The binder, a nanobody, covers a mostly helical face of a bacterial PIN domain-containing protein, where nonpolar side chains lie among charged ones beside a short loop. Nothing here was measured: all structures and outcomes are computed predictions.

Target sequence: MRILFDTNVLLDALLARAPHQHNAVRLLDAVETGRLEGCLAATTLTTLAYFLERAYGPAQTRDDLAHLLRRFEVLPVTRQTIEAALGAGWKDFEDAVLHEAARLADADSLVTRNAPDFRAATLSVYTPAELLAALA

Starting nanobody: QVQLQESGGGLVQAGGSLRLSCAASGSTLDRGPSGWYRQAPGKQRELVAHSYGEDIIDYADSVKGRFTISRDNAKNTVYLQMNSLKPEDTAVYYCNAILRRGFYGFKEYWGQGTQVTVSS

Here is the predicted structure of the unmutated complex.
């Protein structure tokens, strides 16, 4: 099952953002151990770099991004992705881009802690807690 | 082993100010997350402010504009400047620090708490 991770789930795990970090860390562990097939939009990596560099510095950030590339499938964000996201008319454009990247790559679902922001989604949407329960 | 010691709590009149300090020992606080939580009687512990680096700060809505978190890495200390205090700010304030262990491992540390009481 291929799951697109919302950028905030990764930030919750990598910045230990309370109270969300516990479930986010458990999901990253599931990807690390092969229990989940994790996907990231290409734009998620640039956003992660921005926050990780400010928190931990450039050397740690390069190691973190390299680690993510070894464990996650990176989904393209192309002109087609952006046009589809613009056409979807979502309140949050970044969320629409993530959804359309997942849809165009035939991912099965998304995971986000802000499920109401994805109420217009055509893919299945899990919160971290819901996804962890489905893995049990 | 890491220990966190809060200081600066006390009794203050509404509209007053306090500055809380949290000194760490046993390890140097990295640029990673540190901050403050509070717990009022009969309530759950809630986030007040967390710093993830100099510019990345998350404040509870109820304290925005009144409280300021800061950090002095040379002194291994996190501060909370609390201005325009209200009776609703009365709580035990806890220092929290999170040290990163590997890619997604963390170890979380808590202070013992300092009482802040705001009288009307």
């Amino acid at each position: 099952m291929r799951i697109l991770f919302d950028t905030n789930v990764l930030l919750d795990a990598l910045l230990a953002r309370a109270p969300h970090q516990h479930n986010a860390v458990r999901l990253l562990d599931a990807v690390e151990t092969g229990r989940l097939e994790g996907c990231l939009a290409a734009t998620t990596l640039t956003t992660l770099a921005y926050f990780l560099e400010r928190a931990y510095g450039p050397a740690q950030t390069r190691d973190d991004l390299a680690h993510l590339l070894r464990r996650f499938e990176v989904l393209p964000v192309t002109r087609q992705t952006i046009e589809a996201a613009l056409g979807a008319g979502w309140k949050d454009f970044e969320d629409a881009v993530l959804h359309e990247a997942a849809r165009l790559a035939d991912a099965d679902s998304l995971v986000t802690r802000n499920a109401p922001d994805f109420r217009a989604a055509t893919l299945s949407v899990y919160t971290p807690a819901e996804l962890l329960a489905a893995l049990a | 082993q890491v220990q966190l010691q809060e200081s600066g709590g006390g009794l203050v009149q509404a509209g007053g100010s306090l500055r809380l300090s949290c000194a760490a020992s046993g390890s140097t606080l990295d640029r990673g997350p540190s901050g403050w939580y509070r717990q009022a009687p009969g309530k759950q512990r809630e986030l007040v402010a967390h710093s993830y680096g100099e510019d990345i700060i998350d404040y509870a809505d109820s304290v925005k504009g009144r409280f300021t978190i800061s950090r002095d890495n040379a002194k291994n200390t996190v501060y909370l400047q609390m201005n325009s205090l209200k009776p609703e700010d009365t709580a035990v304030y806890y220092c929290n620090a999170i040290l990163r262990r590997g890619f997604y491992g963390f170890k979380e540390y808590w202070g013992q708490g300092t009482q802040v009481t705001v009288s009307s």

Residues are numbered sequentially along each chain, not by an antibody scheme.

## Round 1: Position 33

Is Pro33→Leu a neutral change for predicted binding? No, it is beneficial, and it becomes the running best. In the binder's CDR1 loop, proline only grazes the target's Leu15 and Tyr56. Leucine rests against both, probably because its longer nonpolar side chain fills the gap.

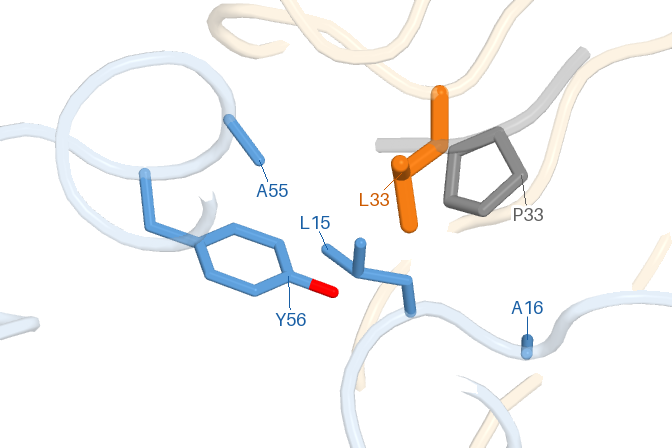
Pro33→Leu near target Leu15 and Tyr56, with the old side chain gray, the new one orange and target residues blue. Dashes in these pictures mark polar contacts in a single prediction; the description keeps to bonds found in a majority of the models.

## Round 2: Positions 52, 100 and 103

Would Tyr52→Trp/Arg100→Asn/Phe103→Tyr bind any differently from the running best? Yes, far more weakly in the prediction, with no reliable placement on the target. In the running best, Tyr52 in CDR2 meets target Leu15 and Arg17. In CDR3, Arg100 forms a salt bridge with target Asp64, and Phe103 lies against target Leu14, Leu28 and Leu68. Losing the charge pair or crowding either aromatic site could be responsible.

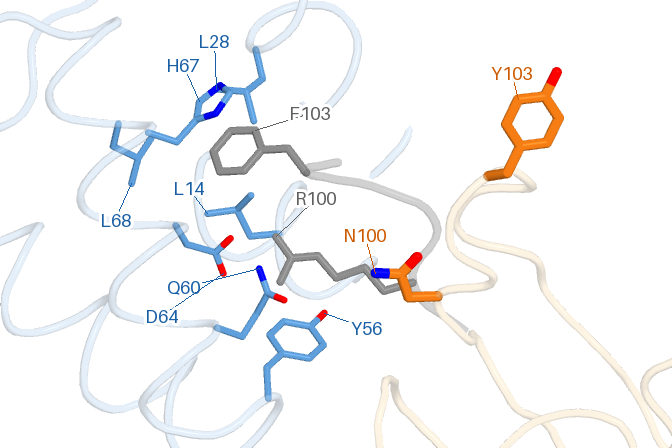
Arg100→Asn and Phe103→Tyr laid onto the earlier pose, near target Leu14, Tyr56 and Asp64.

## Round 3: Positions 31 and 106

Is predicted binding diminished in the Arg31→Phe/Phe106→Ile variant? No, it is about the same, and the running best stays. Phenylalanine at CDR1 position 31 gives up arginine's contacts with target Tyr56 and Gly57. Isoleucine in CDR3 keeps target Leu14 but loses Ala16. A new hydrogen bond from binder Tyr37 to the target's Ala18 backbone may compensate.

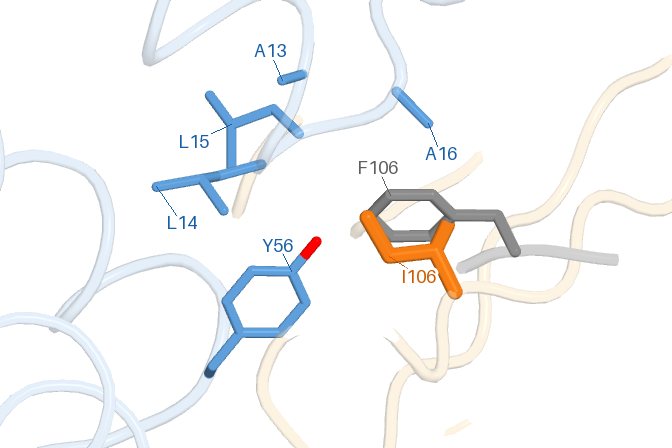
Phe106→Ile near target Leu14 and Ala16.

## Round 4: Positions 31, 52 and 103

Does Arg31→Lys/Tyr52→Pro/Phe103→Leu cost us any predicted binding? Yes, a great deal, and no dependable pose emerges. The original residues touch the target around Tyr56, Leu15 and Leu14, respectively. Shrinking them all at once may remove too much support, though no single mutation can be blamed.

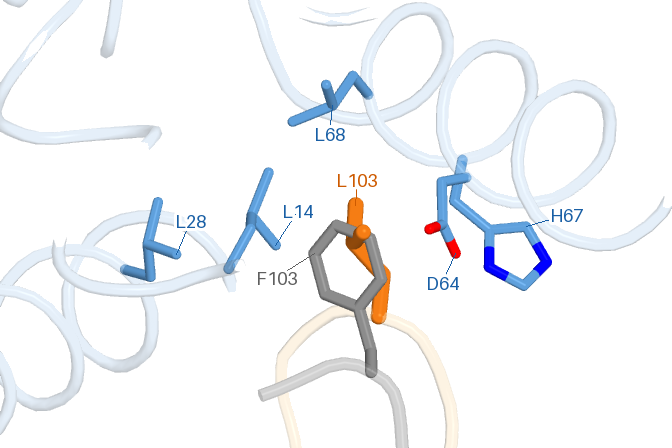
Phe103→Leu near target Leu14, His67 and Leu68.

## Round 5: Position 33

Would Leu33→Trp strengthen the binder's modelled grip? No, it weakens it sharply, leaving the pose uncertain. The space by target Leu15 and Tyr56 suits leucine better than proline, but seems too tight for tryptophan's rigid double ring.

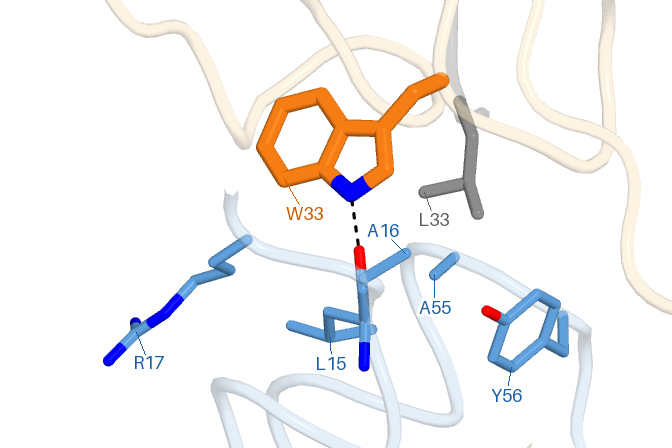
Leu33→Trp near target Leu15 and Tyr56.

## Round 6: Position 106

Is Phe106→Met neutral as far as predicted binding goes? No, it is detrimental, and phenylalanine stays. Methionine still reaches target Leu14 and Ala16, but contacts shift elsewhere, with binder Ile98 leaving Ala16 and binder Tyr104 leaving target Val25. A flexible chain may brace CDR3 less well than a ring or branched isoleucine.

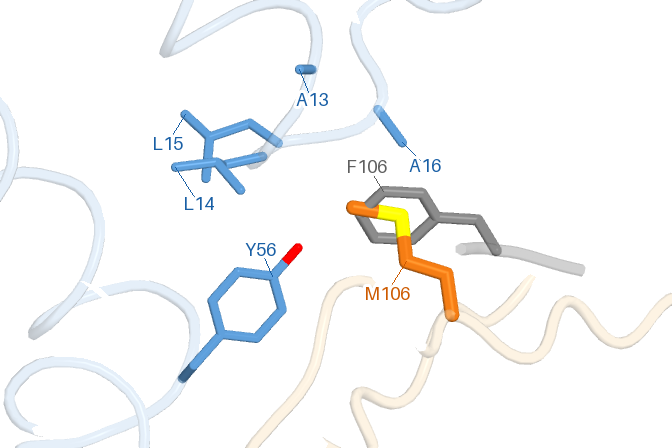
Phe106→Met near target Leu14 and Ala16.

## Round 7: Position 58

Would Asp58→Glu change how the binder is expected to bind? No, essentially not, so it is set aside. Neither acid at this CDR2 position touches the target consistently, and the charge is preserved.

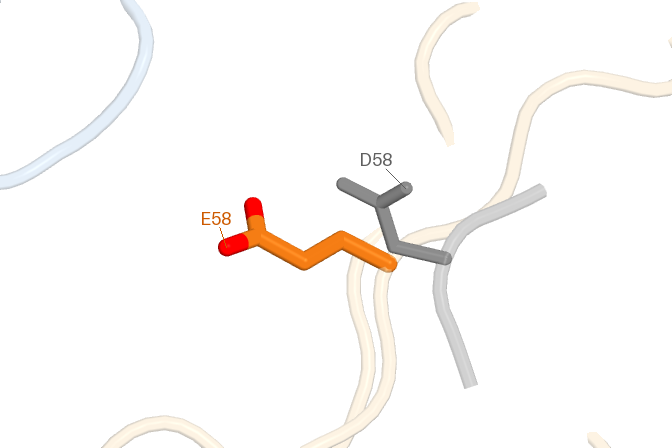
Asp58→Glu, with no target residue close enough to draw.

## Round 8: Positions 34, 53 and 98

Is modelled binding diminished by Ser34→Val/Gly53→Ala/Ile98→Lys? No, it is enhanced, and this variant becomes the running best. Alanine in CDR2 settles against target Arg54, which glycine scarcely reached. Lysine in CDR3 keeps isoleucine's contact with target Ala16, while CDR1 position 34 makes no lasting contact either way. The added methyl group may help, but the credit belongs to the set.

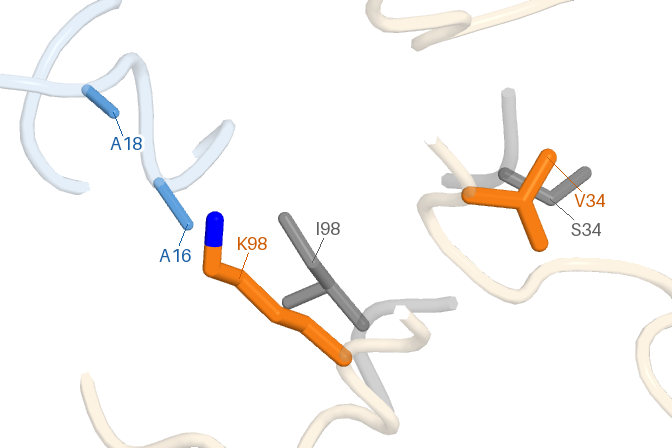
Ile98→Lys and Ser34→Val, with target Ala16 and Ala18.

## Round 9: Position 53

Does Ala53→Asp cost anything in predicted binding? Yes, the loss is large. Aspartate keeps the contact with target Arg54 and even adds a salt bridge, while binder Arg31 leaves target Tyr56 and binder Phe106 leaves target Leu14. Perhaps stripping water from a carboxylate close to binder Asp55, which pairs with that arginine in the starting design, costs more than the bridge returns.

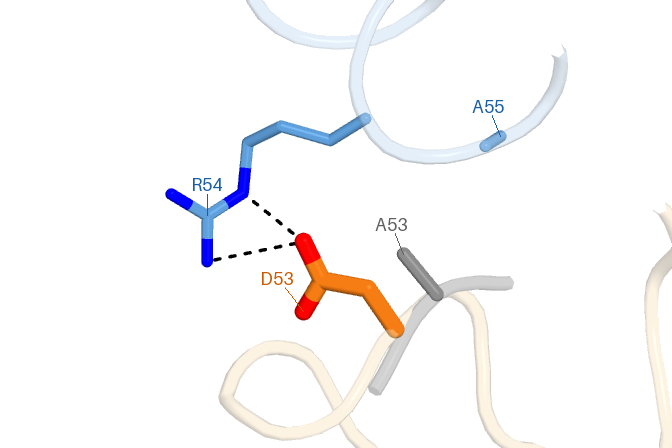
Ala53→Asp beside target Arg54 and Ala55.

## Round 10: Positions 52 and 107

Would Tyr52→Pro/Lys107→Thr strengthen the predicted grip? Yes, it does, and both are carried forward. Proline keeps target Leu15 but releases Arg17. Binder His50 now lies against that arginine and hydrogen-bonds to the Leu15 backbone, possibly using room the tyrosine vacated. CDR3 position 107 has no steady contact before or after, though its contribution cannot be excluded.

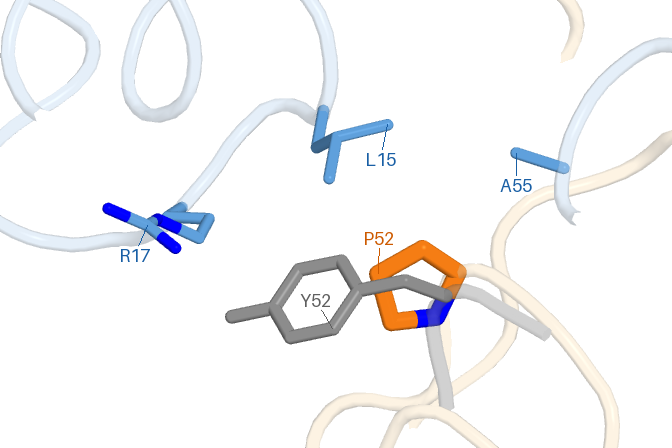
Tyr52→Pro near target Leu15 and Arg17.

## Round 11: Positions 56 and 103

Is Ile56→Leu/Phe103→Leu a neutral change in the model? Yes, and it is not kept. Leucine at CDR2 position 56 still meets target Phe51 and Arg54, and at 103 it retains target Leu14, Asp64, His67 and Leu68. Both sites seem to accept similar nonpolar shapes.

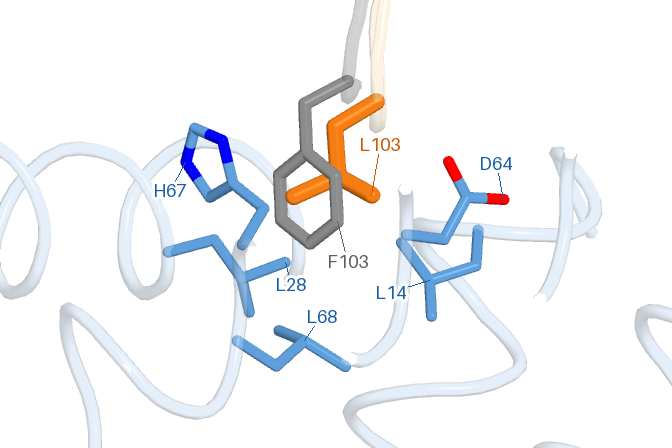
Phe103→Leu with target Leu14, Asp64, His67 and Leu68.

## Round 12: Positions 31, 56 and 103

Would Arg31→Lys/Ile56→Leu/Phe103→Leu bind any differently from the running best? No, predicted binding hardly moves, and the variant is dropped. Lys31 loses target Tyr56, Leu56 keeps its partners, and Leu103 loses target Leu68. With Pro52 already present, this design contains every mutation from round 4, so their effect apparently depends on the surrounding sequence.

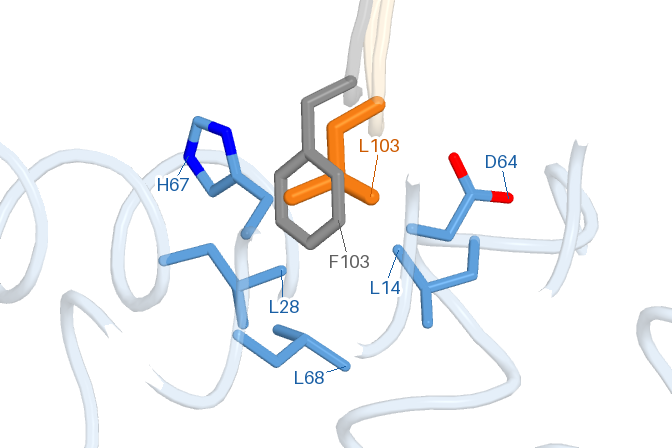
Phe103→Leu near target Leu14, Leu28 and Leu68.

## Round 13: Position 103

Is predicted binding diminished by Phe103→Leu alone? No, it holds about level, and phenylalanine remains. Leucine loses target Leu68 but keeps Leu14, Asp64 and His67, while binder Tyr104 gains target Ala13. In this design an aromatic ring appears optional here.

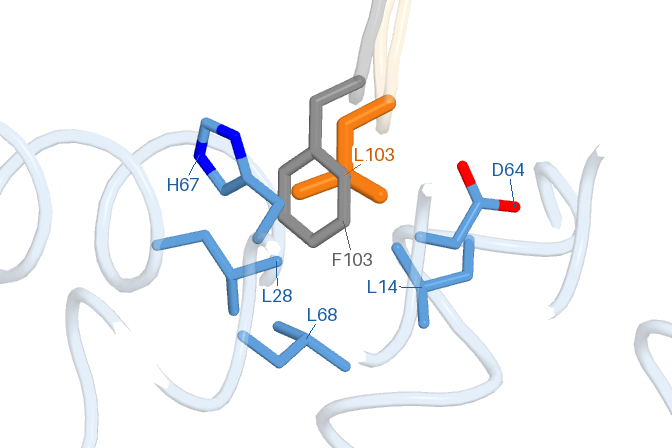
Phe103→Leu beside target Leu14, Asp64 and His67.

## Round 14: Positions 58 and 103

Does Asp58→Gly/Phe103→Leu cost us any modelled binding? Yes, binding weakens, and the running best stands. Leu103 sits as it did alone, which points to the glycine. Position 58 still lacks steady target contact, yet binder His50 loses its hydrogen bond to the target's Leu15 backbone. Glycine may loosen CDR2 where either acid supports it.

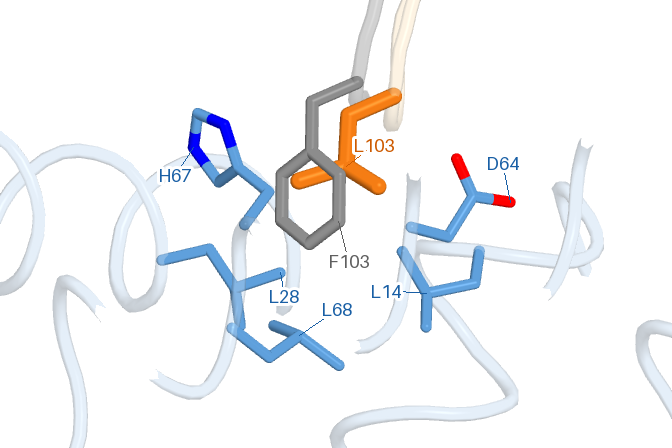
Phe103→Leu near target Leu14, His67 and Leu68.

## Round 15: Positions 56 and 108

Would Ile56→Leu/Glu108→Asp strengthen the predicted grip? No, it stays roughly where it was, and neither is adopted. Leucine again covers target Phe51 and Arg54, and neither acid at CDR3 position 108 engages the target steadily. Binder Lys98 loses a hydrogen bond to the target's Ala16 backbone, at no evident cost.

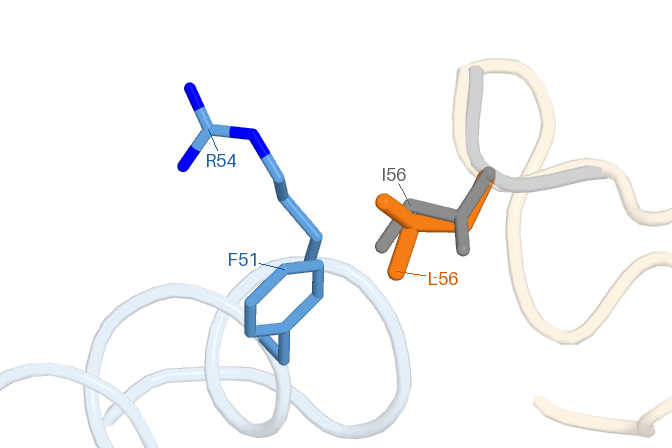
Ile56→Leu against target Phe51 and Arg54.

## What does this target want?

The overall best comes from round 10 and carries Pro33→Leu/Ser34→Val/Tyr52→Pro/Gly53→Ala/Ile98→Lys/Lys107→Thr. It is predicted to bind far better than the starting design, with a confidently modelled interface.

Final nanobody: QVQLQESGGGLVQAGGSLRLSCAASGSTLDRGLVGWYRQAPGKQRELVAHSPAEDIIDYADSVKGRFTISRDNAKNTVYLQMNSLKPEDTAVYYCNAKLRRGFYGFTEYWGQGTQVTVSS

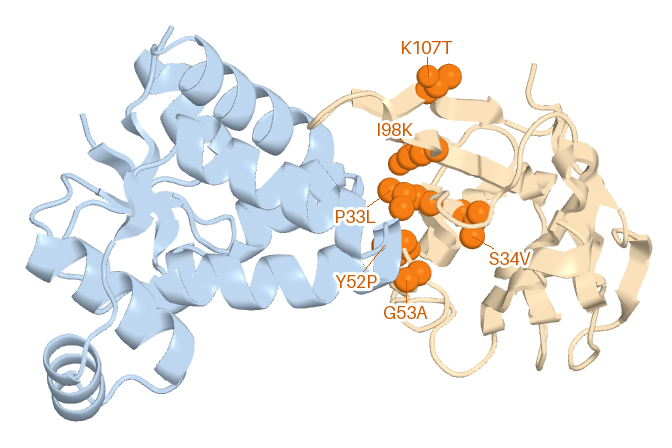
The final complex, with the target pale blue, the binder pale orange and the changed side chains as orange spheres.

The predictions favor a mid-sized nonpolar residue at binder position 33, against target Leu15, Ala16 and Tyr56. Nearby, compact Pro52 covers Leu15 while the binder's His50 and Lys98 hydrogen-bond to the target backbone. Around target Arg54, the favored arrangement is a small uncharged residue at binder 53, the Asp55 salt bridge, and isoleucine or leucine at 56.

In CDR3, phenylalanine or leucine suits position 103, and phenylalanine beats methionine at 106. Arg100 pairs with target Asp64, and Tyr104 hydrogen-bonds to target Asp29 while covering Val25 and Leu28. Like Asp55, neither was changed alone, so their importance is inferred from their contacts.

The predictions disfavor tryptophan at binder 33, aspartate at 53, probably glycine at 58, and the combination Tyr52→Trp/Arg100→Asn/Phe103→Tyr.